# Reading mutations in an antibody Fv against acyl carrier protein

The target, acyl carrier protein: MSIEERVKKIIVEQLGVKEEDVKPEASFVEDLGADSLDTVELVMALEEEFDIEIPDEEAEKITTVQSAIDYVQNNQ

The starting antibody Fv: VH: QVQLQQSGPELVKPGASVKMSCKASGYNFRYYVLGWVKQRTGQGLEWIGEIISLLNEIYYNEKFKDKATLTADKSSNTAYMQLSSLTSEDSAVYFCARYEVNGDKVAKYWGQGTTVTVSS VL: DIELTQSPASLSASVGETVTITCRASGNVGDSLAWYQQKQGKSPQLLVYKASNLADGVPSRFSGSGSGTQYSLKINSLQPEDFGSYYCQHRESPDSVTFGGGTKLEIK

Backbone model:
Amino acid sequence: MSIEERVKKIIVEQLGVKEEDVKPEASFVEDLGADSLDTVELVMALEEEFDIEIPDEEAEKITTVQSAIDYVQNNQ
Amino acid sequence: QVQLQQSGPELVKPGASVKMSCKASGYNFRYYVLGWVKQRTGQGLEWIGEIISLLNEIYYNEKFKDKATLTADKSSNTAYMQLSSLTSEDSAVYFCARYEVNGDKVAKYWGQGTTVTVSS
Amino acid sequence: DIELTQSPASLSASVGETVTITCRASGNVGDSLAWYQQKQGKSPQLLVYKASNLADGVPSRFSGSGSGTQYSLKINSLQPEDFGSYYCQHRESPDSVTFGGGTKLEIK
């Protein structure tokens, strides 16, 4: 599976949303119903899946579906 | 193993401030969501607020936004709560608690509590 | 904000009895309801999460049930270590976390 597909799968699983709602521009908080705890869990799930550590200042910028995909693609 | 160690009991006068600590060990403080809970003698639990360490976000129960100030020091894995303008209503045990990350949204780990006594 | 109403506020029972404590939410909280036990002079400890899942190490004589707005904690065959206070809890958002008023379970 592509990085994009793997990231979207994690978002679907972590946030309990439908795959069709996971659009690039969608905000985790405003569009997908996440709270801040869900965002922490999402960051942890990305780190575990891709065996990376996301610095705090970068984790704060991961606010949309596309930003999560971009970060993983640029840091593998 | 996860542990939350709170600072010792405080005896303070009305109108003063007090600052208590909650030191986390066993895991990286970065992933912790640390909440604070008040319990007056013989009464129930009240949620005060929480710090979400990864996001540098602090949230307060509206009732406590002018009473409590939450801070954290990531380098020492220690969270702090300061209570201001103390009255007898602030006499209570104060717990810190860590919310479990993994979708459960519950406080799995609790500190032993810090007793604050406000007396004239 | 969601309010949680526990009943009864206090309960006397003997070792070996079965008791049920209830928690009513002012709005639908789904499965986002937890139960905590607090023994006298101690910190709260998680018993149940997501309405019905037992936390690690919690004896099987405890069970949680319910959905929507009505939830119950049942304790079968009470043991001496079960006496204390019980609280339900719901976290709606980072700035809205609510506990029920508590149920004090005392030895008869």

The site on the target is mostly helical. Its hydrophobic residues, including Leu37, Val40, Val43, Met44 and Ala59, lie among many acidic ones: Asp35, Asp38, Glu41, Glu47, Glu48, Glu53, Asp56 and Glu60. Target Ser36 and Thr39 add hydroxyl groups.

Every structure and outcome here is computed, and none is measured. Numbering runs sequentially along each chain and follows no antibody scheme. The starting design, which has no reliable modelled placement on the target, is the first running best.

## Heavy-chain p.Tyr59Arg and light-chain p.Arg91Met

What happens when CDR-H2 trades a tyrosine for arginine and CDR-L3 trades an arginine for methionine? Neither original residue has contacts that can be assigned.

Prediction: The pair is predicted to be harmful. The mutant also lacks a reliable placement, so contacts offer no explanation, and the starting design stays.

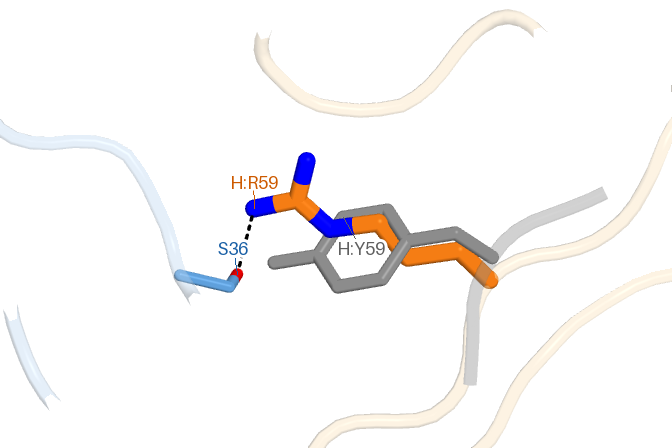
Heavy-chain p.Tyr59Arg near target Ser36, with the old side chain in gray, the new one in orange and the target in blue. Here and below, any dashes link polar atoms that lie close in one sampled model; the discussion ignores those that don't recur across predictions.

## Heavy-chain p.Ile52Leu

Leucine keeps the size and hydrophobicity of this CDR-H2 isoleucine, whose partners are unknown, but branches one carbon farther out. Does that matter?

Prediction: This is a predicted loss, and the mutation is dropped. The complex remains too uncertain to show why.

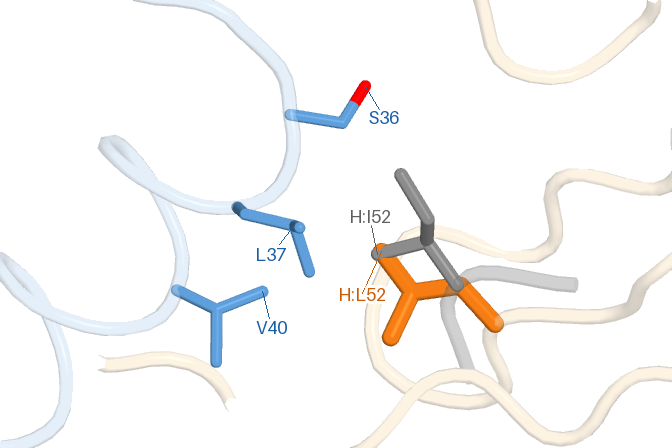
Heavy-chain p.Ile52Leu with target Ser36, Leu37 and Val40.

## Heavy-chain p.Arg30Ile and light-chain p.Ser93Gly

CDR-H1 gives up a positive charge while CDR-L3 takes a flexible glycine. With no known contacts for either old residue, what would you expect?

Prediction: The mutant shows a predicted loss, finds no clear placement and is set aside. Removing a positive charge may suit an acidic target poorly, but the two mutations cannot be separated.

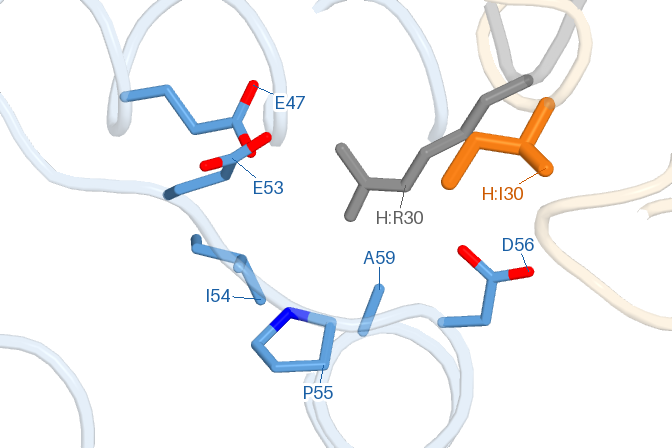
Heavy-chain p.Arg30Ile with target residues including Glu47, Ile54 and Asp56.

## Heavy-chain p.Asn102Arg and p.Lys105Arg

Two CDR-H3 residues without defined partners become arginine, one adding a charge and the other reshaping an existing one. How does the design respond?

Prediction: A large predicted gain makes this the running best, and the complex is now well defined. Heavy-chain Arg102 lies against target Glu41 and Met44 and forms a salt bridge with Glu48. Heavy-chain Arg105 pairs with target Asp35, Asp38 and Glu41 while touching Leu37.

Arginine's broad guanidinium group can engage several carboxylates at once, which probably helps anchor the loop. The credit belongs to the pair.

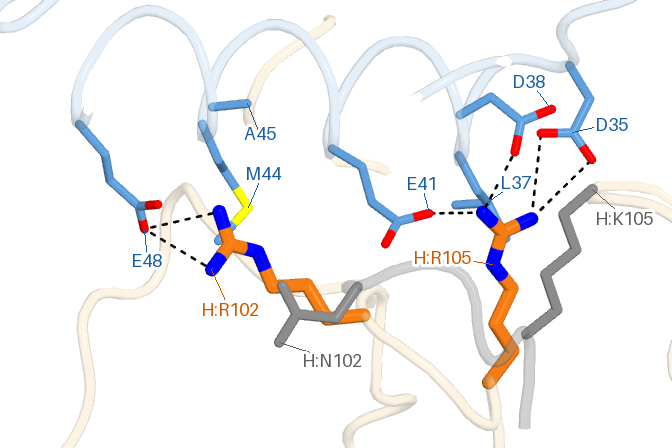
Heavy-chain p.Asn102Arg and p.Lys105Arg with target residues including Asp35, Asp38, Glu41, Met44 and Glu48.

## Heavy-chain p.Arg102Glu

Heavy-chain Arg102 touches target Glu41 and Met44 and pairs with Glu48. What does reversing its charge do?

Prediction: The reversal is predicted to be harmful, so arginine stays. The glutamate still touches target Glu41 and Met44, and its backbone hydrogen-bonds to Glu41, but the salt bridge is gone. That loss, along with repulsion between acids, is the likely cost.

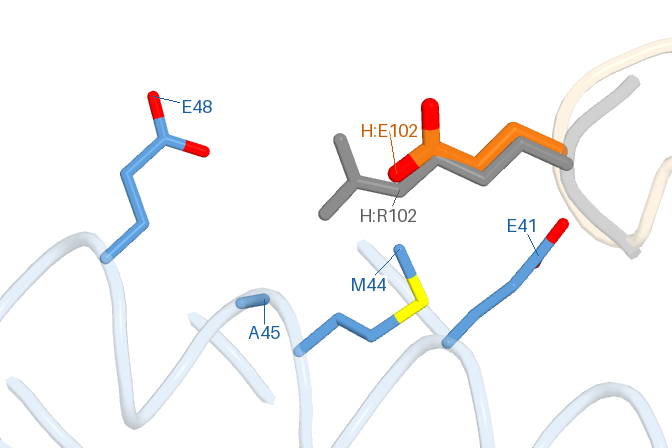
Heavy-chain p.Arg102Glu with target Glu41, Met44, Ala45 and Glu48.

## Heavy-chain p.Tyr99Phe

This CDR-H3 tyrosine makes no lasting contact with the target. Can removing its hydroxyl make a difference?

Prediction: The mutation is predicted to be helpful and joins the running best. The phenylalanine makes no lasting contact either. Elsewhere, heavy-chain Leu54 now reaches target Asp56, while heavy-chain Asn56 stops packing against target Glu60. An indirect effect on loop shape is possible, but the contacts do not establish a cause.

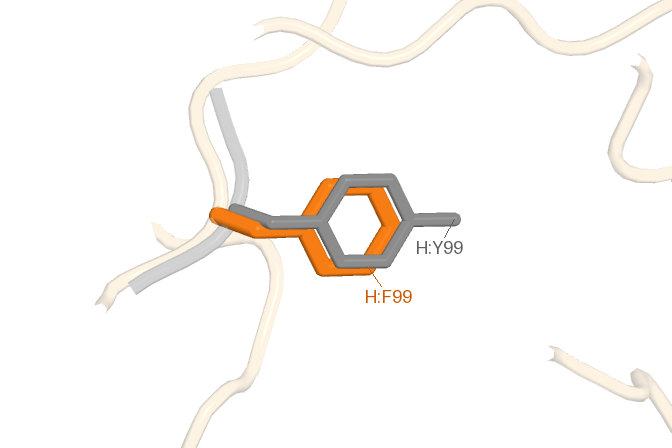
Heavy-chain p.Tyr99Phe, with no target residue near enough to draw.

## Heavy-chain p.Leu54Phe and p.Arg102Tyr

In CDR-H2, heavy-chain Leu54 rests on target Val40, Val43, Asp56 and Ala59. Heavy-chain Arg102 meets target Glu41, Met44 and Glu48. How do aromatic rings fare in both places?

Prediction: The predicted loss is large, and the mutant, which has no dependable placement, is discarded. Tyrosine cannot form the salt bridge and phenylalanine may crowd its patch, so either could be responsible.

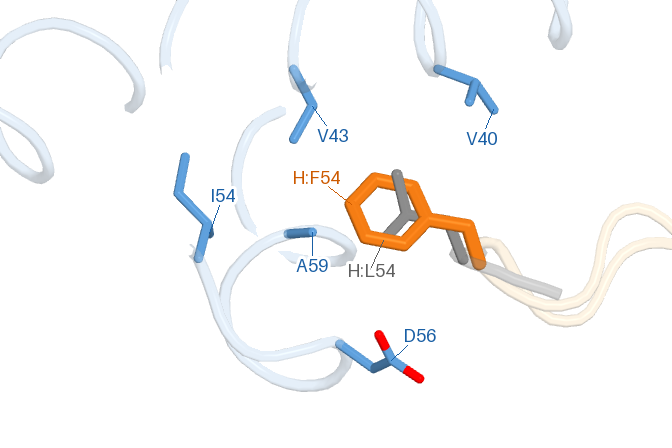
Heavy-chain p.Leu54Phe with target Val40, Val43, Ile54, Asp56 and Ala59.

## Heavy-chain p.Leu54Thr and light-chain p.Arg91Ile

Heavy-chain Leu54 covers the patch around target Val40 and Val43, and light-chain Arg91 leans on target Leu37. What if both become shorter, beta-branched residues?

Prediction: Together they are predicted to be very harmful, and neither is kept. The model no longer settles on an arrangement. Threonine may be too small and polar for the patch, although the lost light-chain charge could also matter.

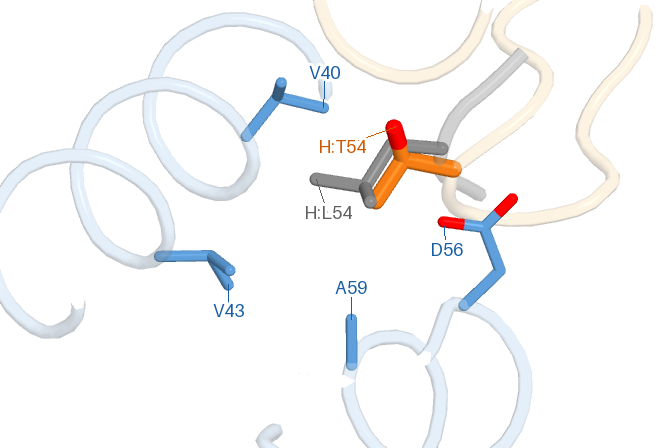
Heavy-chain p.Leu54Thr with target Val40, Val43, Asp56 and Ala59.

## Heavy-chain p.Ile52Asn and p.Arg102Asn

Heavy-chain Ile52 touches target Leu37, while heavy-chain Arg102 spans target Glu41, Met44 and Glu48. What follows from putting a small, neutral amide at each position?

Prediction: A large predicted loss leaves the running best unchanged. Heavy-chain Asn52 hydrogen-bonds to the backbone of target Ser36, and heavy-chain Asn102 makes only a backbone hydrogen bond to target Glu41.

Neighbouring contacts shift too. Heavy-chain Val33 and Phe99 reach target Leu37, heavy-chain Glu50 replaces Glu57 in bonding to target Ser36, and heavy-chain Leu55 leaves target Ser36 and Val40. The new contacts apparently cannot repay the lost packing and salt bridge.

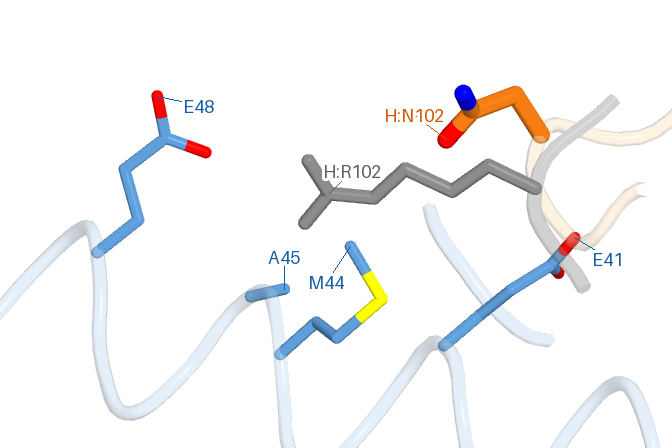
Heavy-chain p.Arg102Asn with target Glu41, Met44, Ala45 and Glu48.

## Heavy-chain p.Arg30Gly and p.Leu55Phe

Heavy-chain Arg30 forms salt bridges with target Glu47 and Asp56 and hydrogen-bonds to the backbone of target Ile54. Heavy-chain Leu55, in CDR-H2, lies on target Ser36, Thr39 and Val40. What comes of removing the first side chain and enlarging the second?

Prediction: This mutant is predicted to be very harmful and is dropped. No trustworthy placement remains. Losing the arginine's salt bridges is a plausible cause, but this pair alone cannot show it.

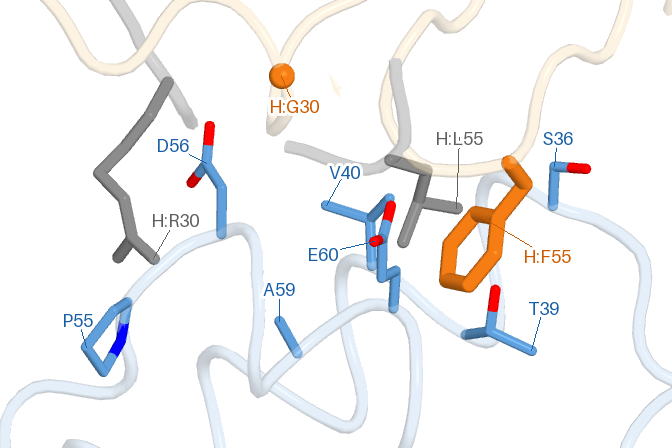
Heavy-chain p.Arg30Gly and p.Leu55Phe with target residues including Ser36, Thr39, Val40 and Asp56.

## Heavy-chain p.Ile52Val

Heavy-chain Ile52 sits against target Leu37. Does trimming one carbon from it change anything?

Prediction: The trim is predicted to be harmless, but with no clear gain, isoleucine stays. Valine still touches target Leu37, though light-chain Pro94 loses its own contact there. Since leucine was a predicted loss in the starting design, beta branching may matter more than size here.

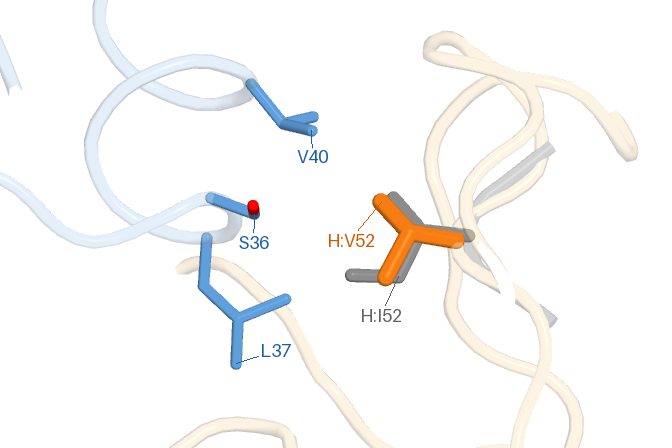
Heavy-chain p.Ile52Val with target Ser36, Leu37 and Val40.

## Heavy-chain p.Arg30Tyr and p.Leu55Tyr

Heavy-chain Arg30 engages target Glu47, Asp56 and Ile54, and heavy-chain Leu55 covers target Ser36, Thr39 and Val40. How does tyrosine, which can both pack and hydrogen-bond, serve at these positions?

Prediction: The result is a large predicted loss, and both mutations are left behind. Heavy-chain Tyr30 touches target Glu47 and keeps the bond to the Ile54 backbone, but forms no salt bridges. Heavy-chain Tyr55 keeps leucine's partners, adds target Glu60 and hydrogen-bonds to Thr39.

Heavy-chain Val101 gains target Met44, while heavy-chain Arg105 loses its bridge to target Asp35. Extra packing seems a poor substitute for charge pairing.

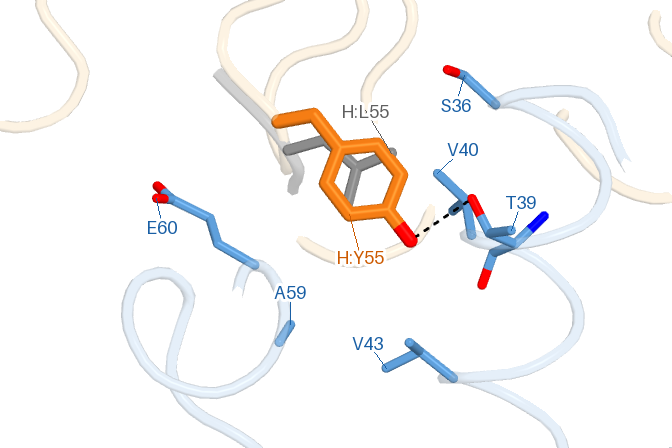
Heavy-chain p.Leu55Tyr with target residues including Ser36, Thr39, Val40 and Glu60.

## Heavy-chain p.Leu55Phe

What does phenylalanine do on its own in place of the leucine that touches target Ser36, Thr39 and Val40?

Prediction: It is predicted to be harmless, about level with the running best, and is not adopted. The ring touches target Thr39, Val40, Ala59 and Glu60, while heavy-chain Ile52 picks up target Ser36. This tolerance suggests that the earlier loss alongside heavy-chain p.Arg30Gly comes from the glycine or from the combination.

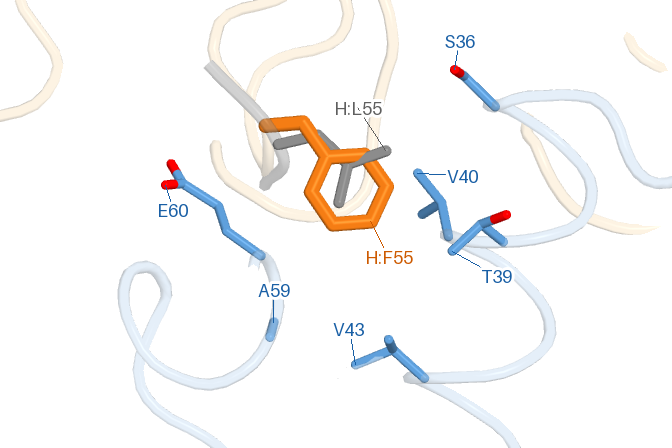
Heavy-chain p.Leu55Phe with target residues including Thr39, Val40, Ala59 and Glu60.

## Heavy-chain p.Leu54Asn

Heavy-chain Leu54 contacts target Val40, Val43, Asp56 and Ala59. Asparagine has a similar outline but is polar. How does it compare?

Prediction: The swap is predicted to be very harmful and is rejected. Asparagine only grazes target Asp56 and Glu60, and heavy-chain Leu55 loses target Thr39. Heavy-chain Arg30, Tyr31 and Val101 gain contacts with target Glu53, Val40 and Met44, respectively. The likely problem is that an amide is costly to bury against valines and alanine.

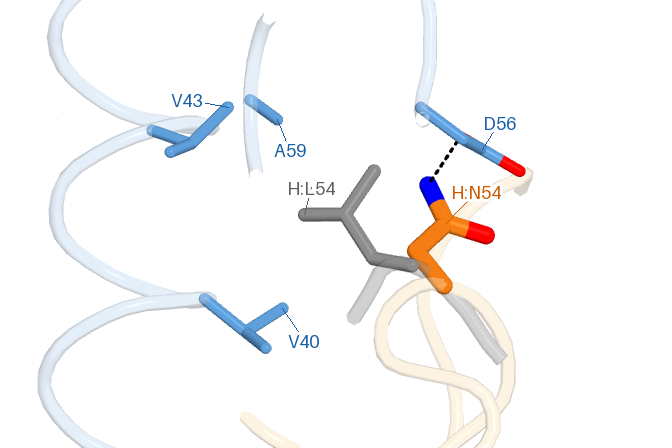
Heavy-chain p.Leu54Asn with target Val40, Val43, Asp56 and Ala59.

## Heavy-chain p.Leu54Met

The same leucine, on target Val40, Val43, Asp56 and Ala59, now becomes a longer, unbranched methionine. What is the effect?

Prediction: With a predicted gain, this mutant becomes the running best. Methionine keeps target Val40, Val43 and Ala59 and no longer presses on Asp56. Its flexible, nonpolar chain may fit the patch more comfortably, which would agree with the losses in mutants carrying polar residues or a rigid ring here.

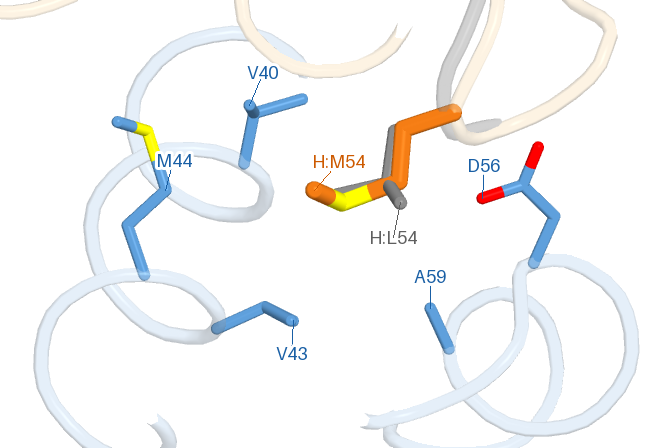
Heavy-chain p.Leu54Met with target Val40, Val43, Met44, Asp56 and Ala59.

## Heavy-chain p.Arg105Asn

Heavy-chain Arg105 pairs with target Asp35, Asp38 and Glu41 and lies along Leu37. What happens with a short, neutral side chain instead?

Prediction: A large predicted loss follows, so arginine is retained. Asparagine merely brushes target Leu37, and heavy-chain Val101 loses its contact with that residue. The acidic cluster probably calls for both reach and positive charge.

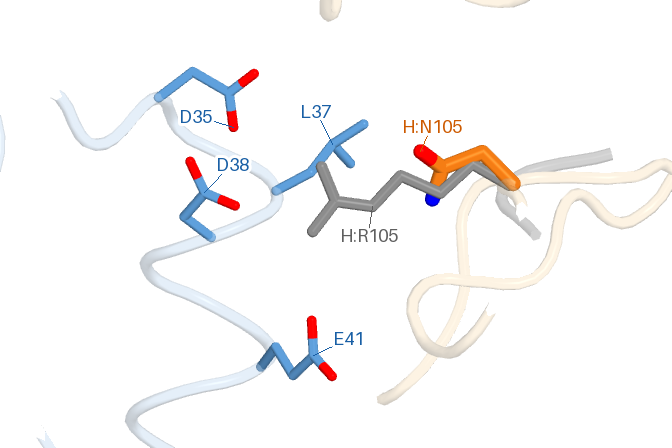
Heavy-chain p.Arg105Asn with target Asp35, Leu37, Asp38 and Glu41.

## Heavy-chain p.Ser53Lys

This CDR-H2 serine makes only glancing contact with target Asp56. What does a long, positive side chain do here?

Prediction: Lysine is predicted to be harmful, and serine stays. Contact with target Asp56 remains marginal and no salt bridge forms. The contacts do not explain the loss.

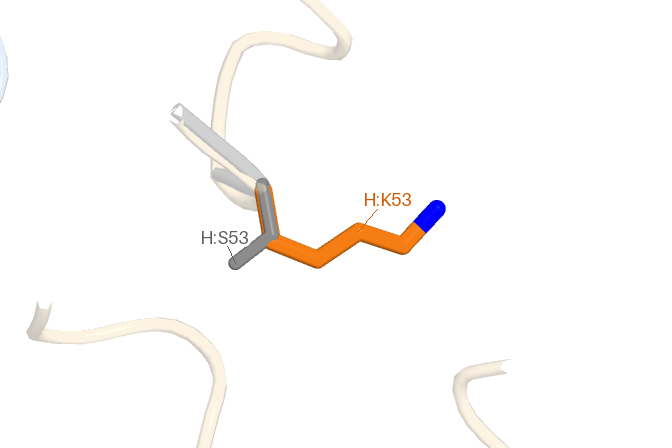
Heavy-chain p.Ser53Lys, with no target residue near enough to draw.

## The final design and what the target wants

The overall best design: VH: QVQLQQSGPELVKPGASVKMSCKASGYNFRYYVLGWVKQRTGQGLEWIGEIISMLNEIYYNEKFKDKATLTADKSSNTAYMQLSSLTSEDSAVYFCARFEVRGDRVAKYWGQGTTVTVSS VL: DIELTQSPASLSASVGETVTITCRASGNVGDSLAWYQQKQGKSPQLLVYKASNLADGVPSRFSGSGSGTQYSLKINSLQPEDFGSYYCQHRESPDSVTFGGGTKLEIK

It carries heavy-chain p.Leu54Met, p.Tyr99Phe, p.Asn102Arg and p.Lys105Arg. Together they give a large predicted gain over the start and a confidently modelled interface.

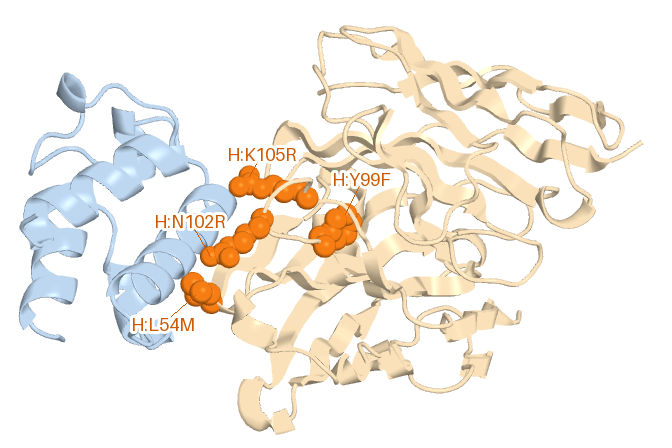
The final complex, with the target in pale blue, the binder in pale orange and the side chains that differ from the start as orange spheres.

The predictions favor arginines placed where they can reach the target's acids. Heavy-chain Arg105 pairs with target Asp35, Asp38 and Glu41, and heavy-chain Arg102 with target Glu48. Heavy-chain Arg30 pairs with target Glu47 and Asp56, though its importance is inferred only from double mutants.

Between these charges, the predictions favor nonpolar side chains: methionine at heavy-chain 54 against target Val40, Val43 and Ala59, isoleucine or valine at heavy-chain 52, and leucine or phenylalanine at heavy-chain 55. Phenylalanine is preferred to tyrosine at heavy-chain 99, seemingly for indirect reasons.

Other modelled contacts support this core. Heavy-chain Val101 and light-chain Arg91 and Pro94 surround target Leu37, and heavy-chain Tyr31 lies on target Met44 and Glu47. Heavy-chain Glu57 and Tyr59 hydrogen-bond to target Ser36, heavy-chain Asn56 bonds to target Glu60, and heavy-chain framework Lys74 pairs with target Asp56.

The predictions argue against neutralizing or reversing the three heavy-chain arginines that form salt bridges, and against a polar residue at heavy-chain 54. Lysine at heavy-chain 53 is also disfavored, which suggests that even on this acidic target, added positive charge needs a partner it can pair with.